The target is haloacid dehalogenase-like hydrolase domain-containing protein 2. The site addressed here is a pair of strands rich in aromatic and other nonpolar side chains, the turn between them, and neighbouring loops bearing aspartates and lysines.

Target sequence: MQEISPTRPKAFLVDMDGTLYFKGEPCPGAIEVINYLRQEKYQLRFLTNTTAKTPKMLHAQMQALGFDIYEDEIFNATYACLQYLRSRPRASCHFMVDDAVKAFFKEIPVDDDAPDFVVVGDYGEGFDFHTLNHAFRLLMNGAELIALQKGLYWFSPDGVFLDCGAFVTLLEAAADKTATVMGKPSETFFKIALESLQRSPSEAVVIGDDITSDIVGAQAMGMRSILVKTGKFKPSQLESPVAEPTWVLNSIAELPNMF

The starting design is a helical minibinder of 78 residues: MISIDDAVDRILGVFTELEGSGDEERYFALKADNPGRTIAEVFRMLVAEMEEDDQDELADRMTPEDLADLQRILDAGR

Folding the sequences together gives this model.
Amino acid sequence: MQEISPTRPKAFLVDMDGTLYFKGEPCPGAIEVINYLRQEKYQLRFLTNTTAKTPKMLHAQMQALGFDIYEDEIFNATYACLQYLRSRPRASCHFMVDDAVKAFFKEIPVDDDAPDFVVVGDYGEGFDFHTLNHAFRLLMNGAELIALQKGLYWFSPDGVFLDCGAFVTLLEAAADKTATVMGKPSETFFKIALESLQRSPSEAVVIGDDITSDIVGAQAMGMRSILVKTGKFKPSQLESPVAEPTWVLNSIAELPNMF
Amino acid sequence: MISIDDAVDRILGVFTELEGSGDEERYFALKADNPGRTIAEVFRMLVAEMEEDDQDELADRMTPEDLADLQRILDAGR
């Protein structure tokens, strides 16, 4: 049935965990495929929903594994948020994030009384009635809401805890706002990555191991997508999937056979 | 309300469905190696072996019922 090769893209948006490496080890052939894609002059961006690590930390991790990946090619939710804010010069923020994340945004003007944006991420015990009610009033007075991620729960050996998405949902409901979410499968996240490449959705292909983030996001943006059967892939994902990948590969190592 | 043993079996099944195999085998290996530990203590050891990114991704994909059973297991140190 394959009669011609698929139209060659200009760029790949590549998921990190489960696609390039899994449980601390490179996926077989992944290092070689990245080298191949660079040799063939494809543009690359590396996408991840983790907010726990900065692009600098992720870059160091990937270098230690042997990947030829540049720090400015790595897009997590915090970096996407920074790029979003940079495109809006003079925009001021009120931050509900931990200190490490706040330091990442040091170039962004802070205005705790009349900001353009309320930015919500992991804030732990900083979420209380007073801080939430303050943010609520800022939103009622016209601030827009940004969520670095919208997970509702997290867990550790110490138990199950509310995550920042629970508090974002509280603020959305109370202020009648919809947060701009910075991460997969958000259209905003993929738009920022494409803008950094100066590419249209038709010129890029998303590669990932998770239908619910990578493939859903690609489909919403009209991008072609590749699902890889590595990492956290389960055959059940292909049973009545919520989004249809354009191609399915056993691993990223098979990519040169197509492009 | 299902027993704590049944909750452990169910949650190990959820982890396997969402993350892959190995968690059930690891739980029973930890239990065998730590015979004086409670169910909760052994399960906390299993969770502590997960990377934080894996814990976060699992939590994002688990239902409220899953999380409630997970909390019951972690609290079962009686």

Every statement about binding here rests on a prediction of the interface, so structures and outcomes alike are computed, not measured. Substitutions are always in the binder, and residue numbers above 78 always belong to the target.

## Design 1: M62H

What does M62H do in the loop between helices 4 and 5?

The modelled interaction gets far weaker, and the starting design remains the current lead. M62 rests against target F155, whereas the variant cannot be placed reliably. Histidine, shorter and more polar, probably covers that ring less well than flexible methionine.

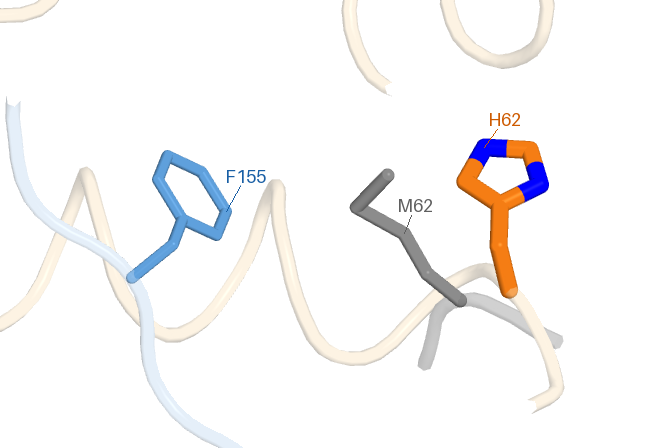
M62H overlaid on the earlier pose, with the old side chain gray, the new one orange and target F155 blue. The close-ups each come from a single predicted structure, whose polar contacts are dashed; the description keeps to bonds found in a majority of the models.

## Design 2: D56H and A59R

How does helix 4 respond to D56H with A59R?

The modelled interaction becomes far stronger, and both substitutions are carried forward. A59 lies against target W154 and F155, while R59 reaches D163 to form a salt bridge. Position 56 only grazes the target, at W154 before and target N49 after. Elsewhere, binder Q55 and M62 gain hydrogen bonds. The new bridge may help, as may removing an acid near an acidic surface, but the pair cannot separate these effects.

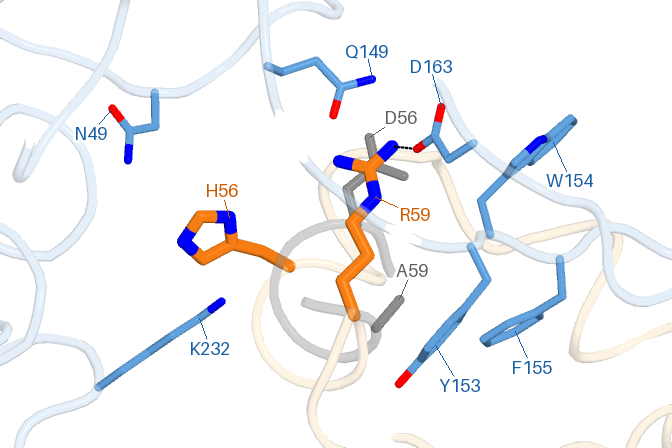
D56H and A59R, with target N49, W154, F155 and D163.

## Design 3: V47I and H56D

What if V47I in helix 3 accompanies H56D, which restores the aspartate?

The result is a far weaker modelled interaction. I47 meets target F155, S156 and P157 just as valine does, and D56 holds no steady contact, but R59 loses its bridge to D163. The restored charge may disturb that region, or the larger isoleucine may shift the packing.

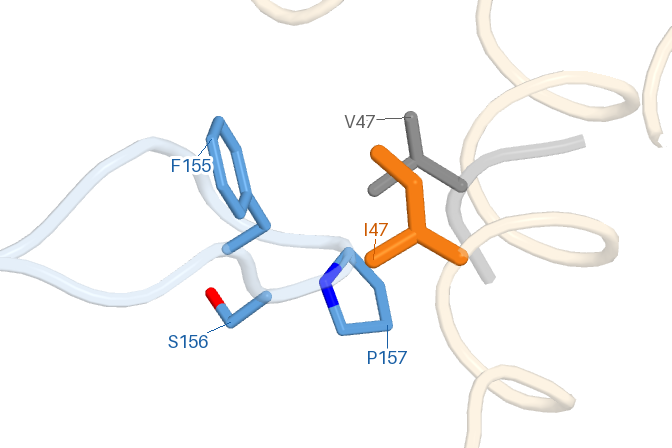
V47I beside target F155, S156 and P157.

## Design 4: R44K and L70K

What comes of introducing two lysines, R44K and L70K?

The modelled interaction weakens greatly, with no dependable placement. In the current lead, R44 on helix 3 engages target P157 and pairs with D158, while L70 on helix 5 covers F155 and V160. Burying a charge at 70 seems the likelier problem, though lysine at 44 also offers fewer hydrogen bonds than arginine.

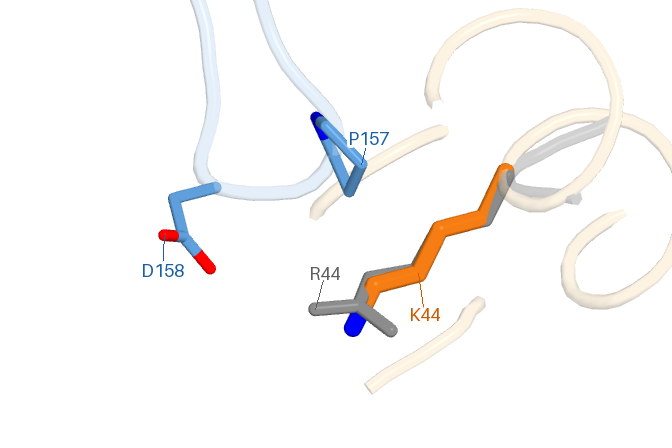
R44K overlaid on the earlier pose, near target P157 and D158.

## Design 5: Q71L and L74T

How do Q71L and L74T fare in helix 5?

They make the modelled interaction much weaker and leave the binder's position uncertain. Q71 hydrogen-bonds to the backbone of target V160, which a leucine side chain cannot do. L74 lies over P157 and G159, where threonine would offer less nonpolar surface. Either loss could be responsible.

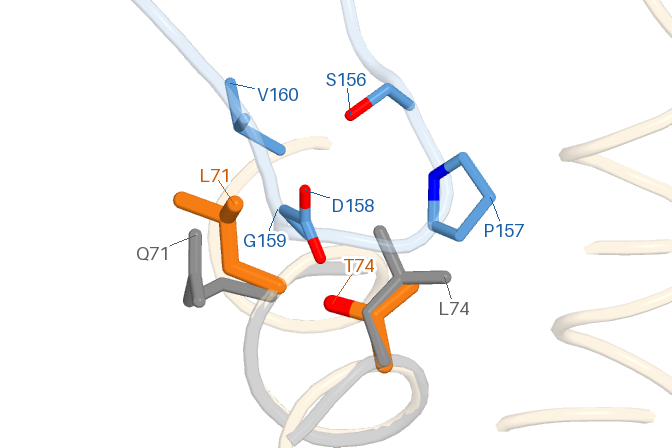
Q71L and L74T overlaid on the earlier pose, along target S156 to V160.

## Design 6: A48F and Q55W

What happens with two aromatic side chains, A48F in helix 3 and Q55W in helix 4?

The modelled interaction is far weaker, and no convincing complex emerges. A48 just brushes target P157, while Q55 sits against F155 and hydrogen-bonds to its backbone. Large rings may not fit so close to the target's strand and turn.

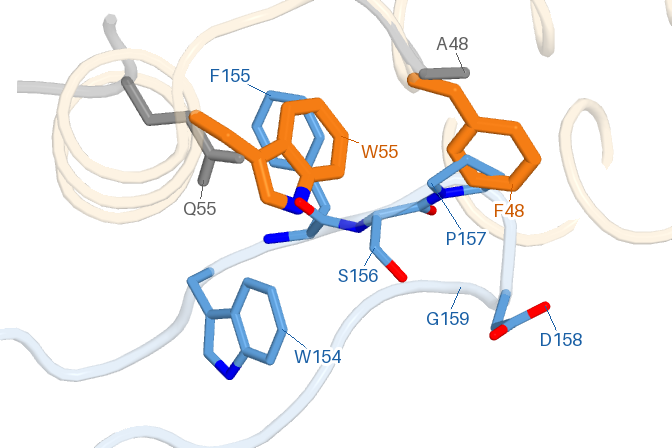
A48F and Q55W overlaid on the earlier pose, along target W154 to G159.

## Design 7: Q55Y and D60T

Where do Q55Y and D60T, both in helix 4, leave the design?

Its modelled interaction gets much weaker, without a trustworthy pose. Tyrosine replaces the glutamine bonded to target F155, and threonine replaces an aspartate lying against L152, with a backbone hydrogen bond to Y153. Bulk at 55 or threonine's poorer fit to helices could explain this.

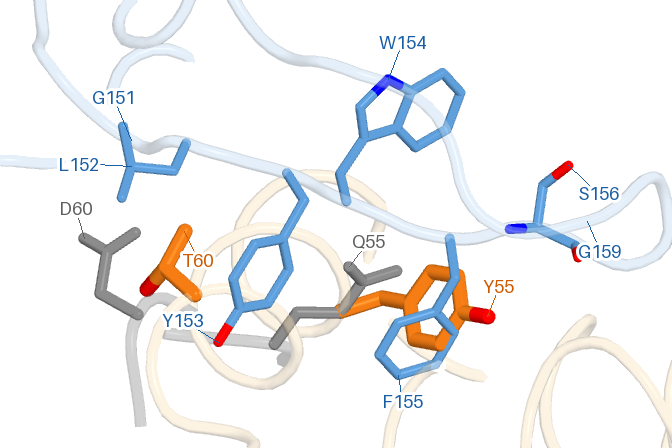
Q55Y and D60T overlaid on the earlier pose, with target L152, Y153 and F155.

## Design 8: P64I

What is the effect of P64I, early in helix 5?

The modelled interaction gets stronger, and P64I joins the current lead. Proline has no lasting target contact, but isoleucine settles against Y153, plausibly extending the nonpolar interface over that ring. Binder L67 also gains contact with V160 and E19 pairs with target K23, although M62 loses its hydrogen bond to Y153.

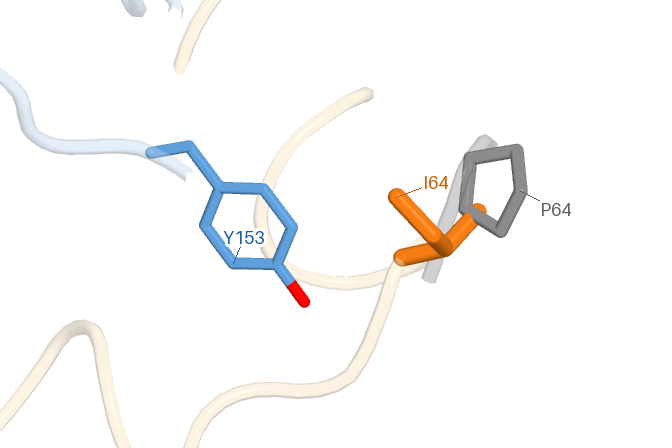
P64I beside target Y153.

## Design 9: E17Q and E52M

What follows from removing two charges with E17Q and E52M?

The modelled interaction is essentially unchanged, so neither is kept. Binder position 17 in helix 1 only skims target K234 either way, and methionine in helix 4 meets target A52 as glutamate does. Neither charge appears essential, though opposing effects could cancel.

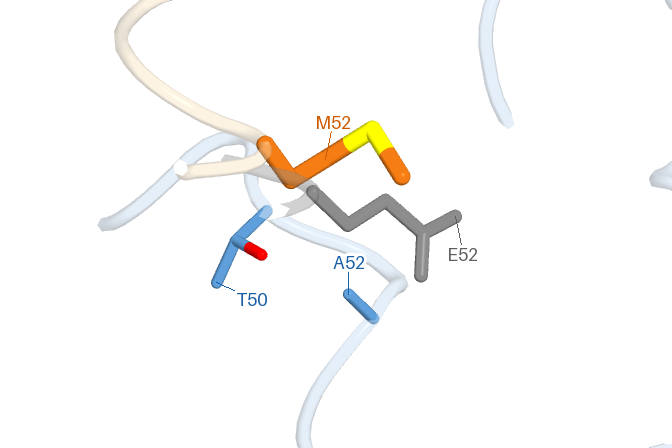
E52M beside target T50 and A52.

## Design 10: V47K

How does the design respond to V47K alone?

A much weaker modelled interaction follows, with no reliable docking. V47 nestles against target F155, S156 and P157. Lysine probably brings too much length and an unpaired charge into this largely nonpolar contact.

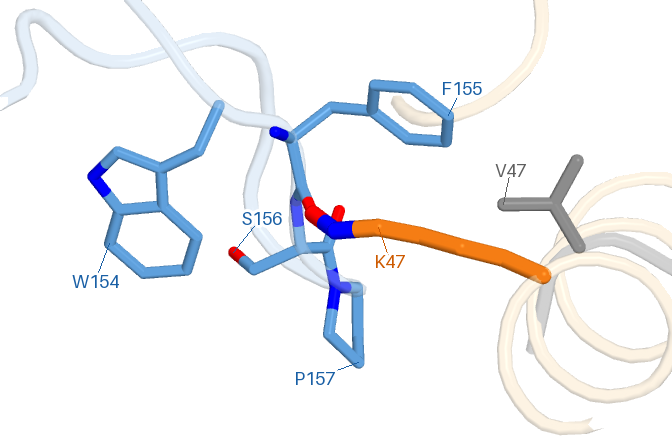
V47K with target W154, F155, S156 and P157.

## Design 11: E52F and Q71W

What do E52F and Q71W produce together?

The modelled interaction becomes far weaker. Both rings find partners: F52 meets W154 instead of target A52, and W71 leans on V160. However, the hydrogen bond from Q71 to the V160 backbone disappears, as does L67's contact with V160. The new packing apparently fails to repay what it displaces.

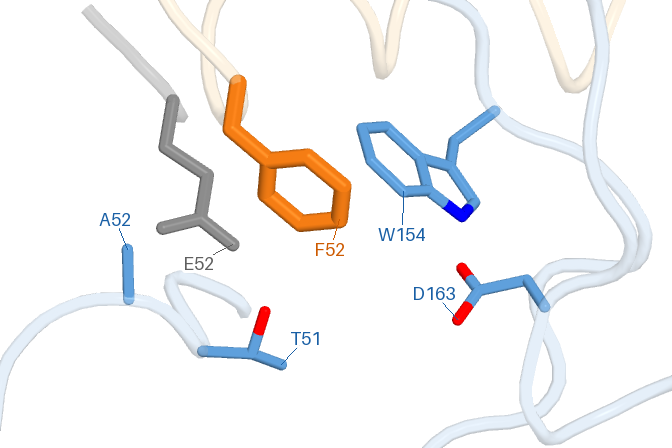
E52F among target T51, A52, W154 and D163.

## Design 12: L18W and Q71N

What about L18W in helix 1 together with Q71N?

The modelled interaction stays about level, and the current lead stands. W18 rests on target K234, which leucine hardly reaches, while N71 preserves the bond to the V160 backbone. Binder R44 and I64 lose contacts, perhaps offsetting any gain. Alongside designs 5 and 11, this suggests that an amide matters at 71, although each carries a second substitution.

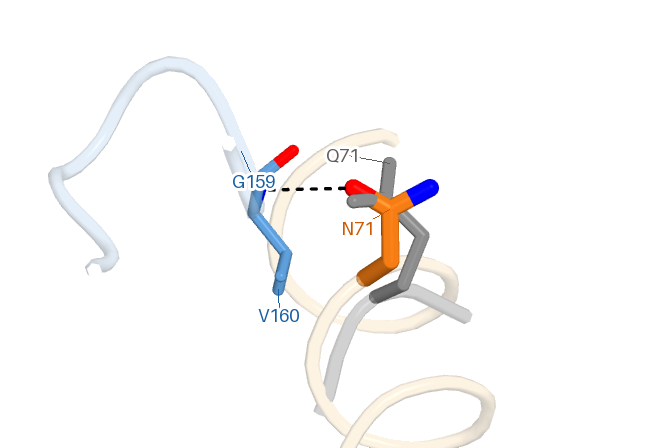
Q71N beside target G159 and V160.

## Design 13: G20N and R61W

How do G20N, in the loop after helix 1, and R61W, in helix 4, turn out?

The modelled interaction weakens sharply, and the complex is poorly defined. G20 scarcely meets target K234 and R61 has no consistent target partner, so the contacts do not explain this. The binder's own shape may be affected.

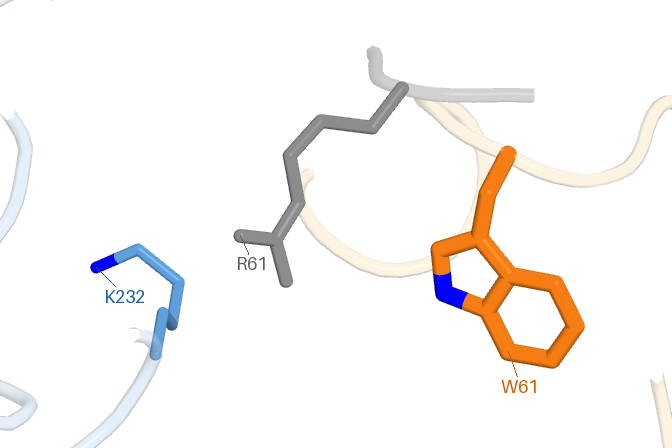
R61W overlaid on the earlier pose, near target K232.

## Design 14: T16A and R59A

What results from two alanines, T16A in helix 1 and the reversal R59A?

The modelled interaction strengthens, and both enter the current lead. Binder position 16 keeps its backbone hydrogen bond to target K234. A59 gives up the bridge to D163 but fits against Y153, W154 and F155, while H56 now lies on W154 and hydrogen-bonds to D163. The smaller residue may let histidine take over there. This hints that D56H matters in design 2, though neither design isolates one substitution.

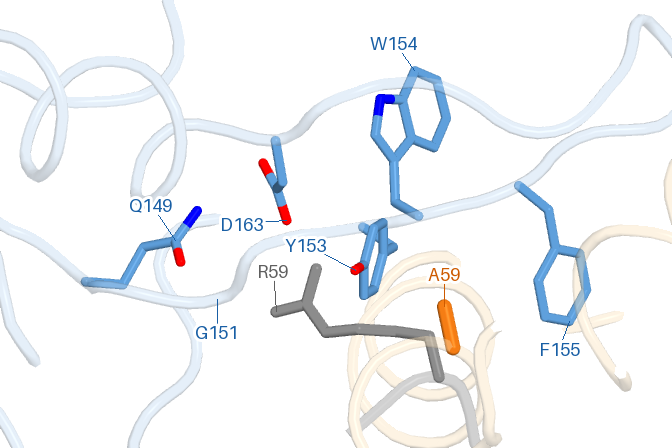
R59A with target Y153, W154, F155 and D163.

## Design 15: D60Y and R78K

What happens when D60Y is paired with R78K at the binder's end?

The modelled interaction gets weaker. Y60 removes a like-charge approach to target D163 and hydrogen-bonds to Q149 and D163, but forfeits aspartate's bonds to the L152 and Y153 backbone. K78 keeps the bond to P157 yet loses the salt bridge to D158. The original polar contacts seem worth more than their replacements.

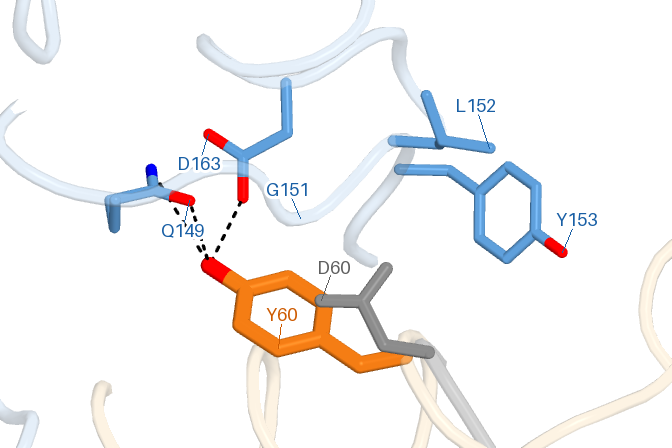
D60Y among target Q149, G151, L152, Y153 and D163.

## Design 16: Q55Y and R78Y

How does Q55Y fare when its partner is R78Y?

This pair gives a weaker modelled interaction and is not kept. Y55 spreads beyond glutamine's contact with target F155 to W154 and S156, but Y78 loses arginine's hold on P157 and D158. Binder R44 picks up those bonds, while D60 loses contacts with G151 and L152. Tyrosine at 55 may nudge helix 4 aside, though losing R78 could also contribute.

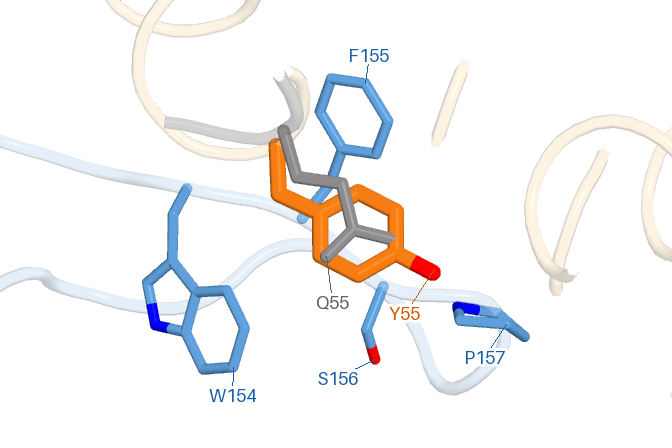
Q55Y beside target W154, F155, S156 and P157.

## What the target asks of a binder

The best overall is design 14, whose modelled interaction is far stronger than the start's, with a confidently predicted interface. It differs from the start by T16A, D56H and P64I.

Final sequence: MISIDDAVDRILGVFAELEGSGDEERYFALKADNPGRTIAEVFRMLVAEMEEDDQHELADRMTIEDLADLQRILDAGR

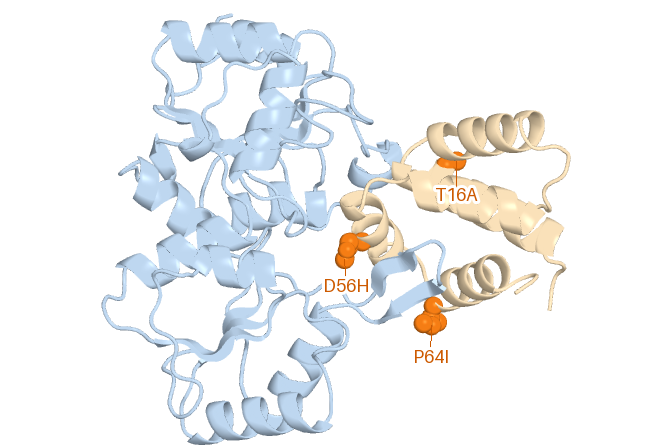
The final complex, with the target pale blue, the binder pale orange and the side chains changed by T16A, D56H and P64I as orange spheres.

The predictions favor nonpolar cover for the target's strands and turn. Binder F15, V47, M50, L58, A59 and L70 gather around target F155, I64 and L67 cover Y153, and L74 lies over P157 and G159. Single substitutions give the clearest evidence, supporting valine over lysine at 47, methionine over histidine at 62, and isoleucine over proline at 64.

Around this core, paired substitutions more tentatively favor histidine at 56 facing target W154 and D163, a small residue at 59, glutamine at 55, an amide at 71 and aspartate at 60 for the target's backbone, and arginine at 78 for D158. The predictions argue against charges in the nonpolar core, bulky rings at 55, and trading hydrogen bonds to the target's backbone for extra aromatic contact.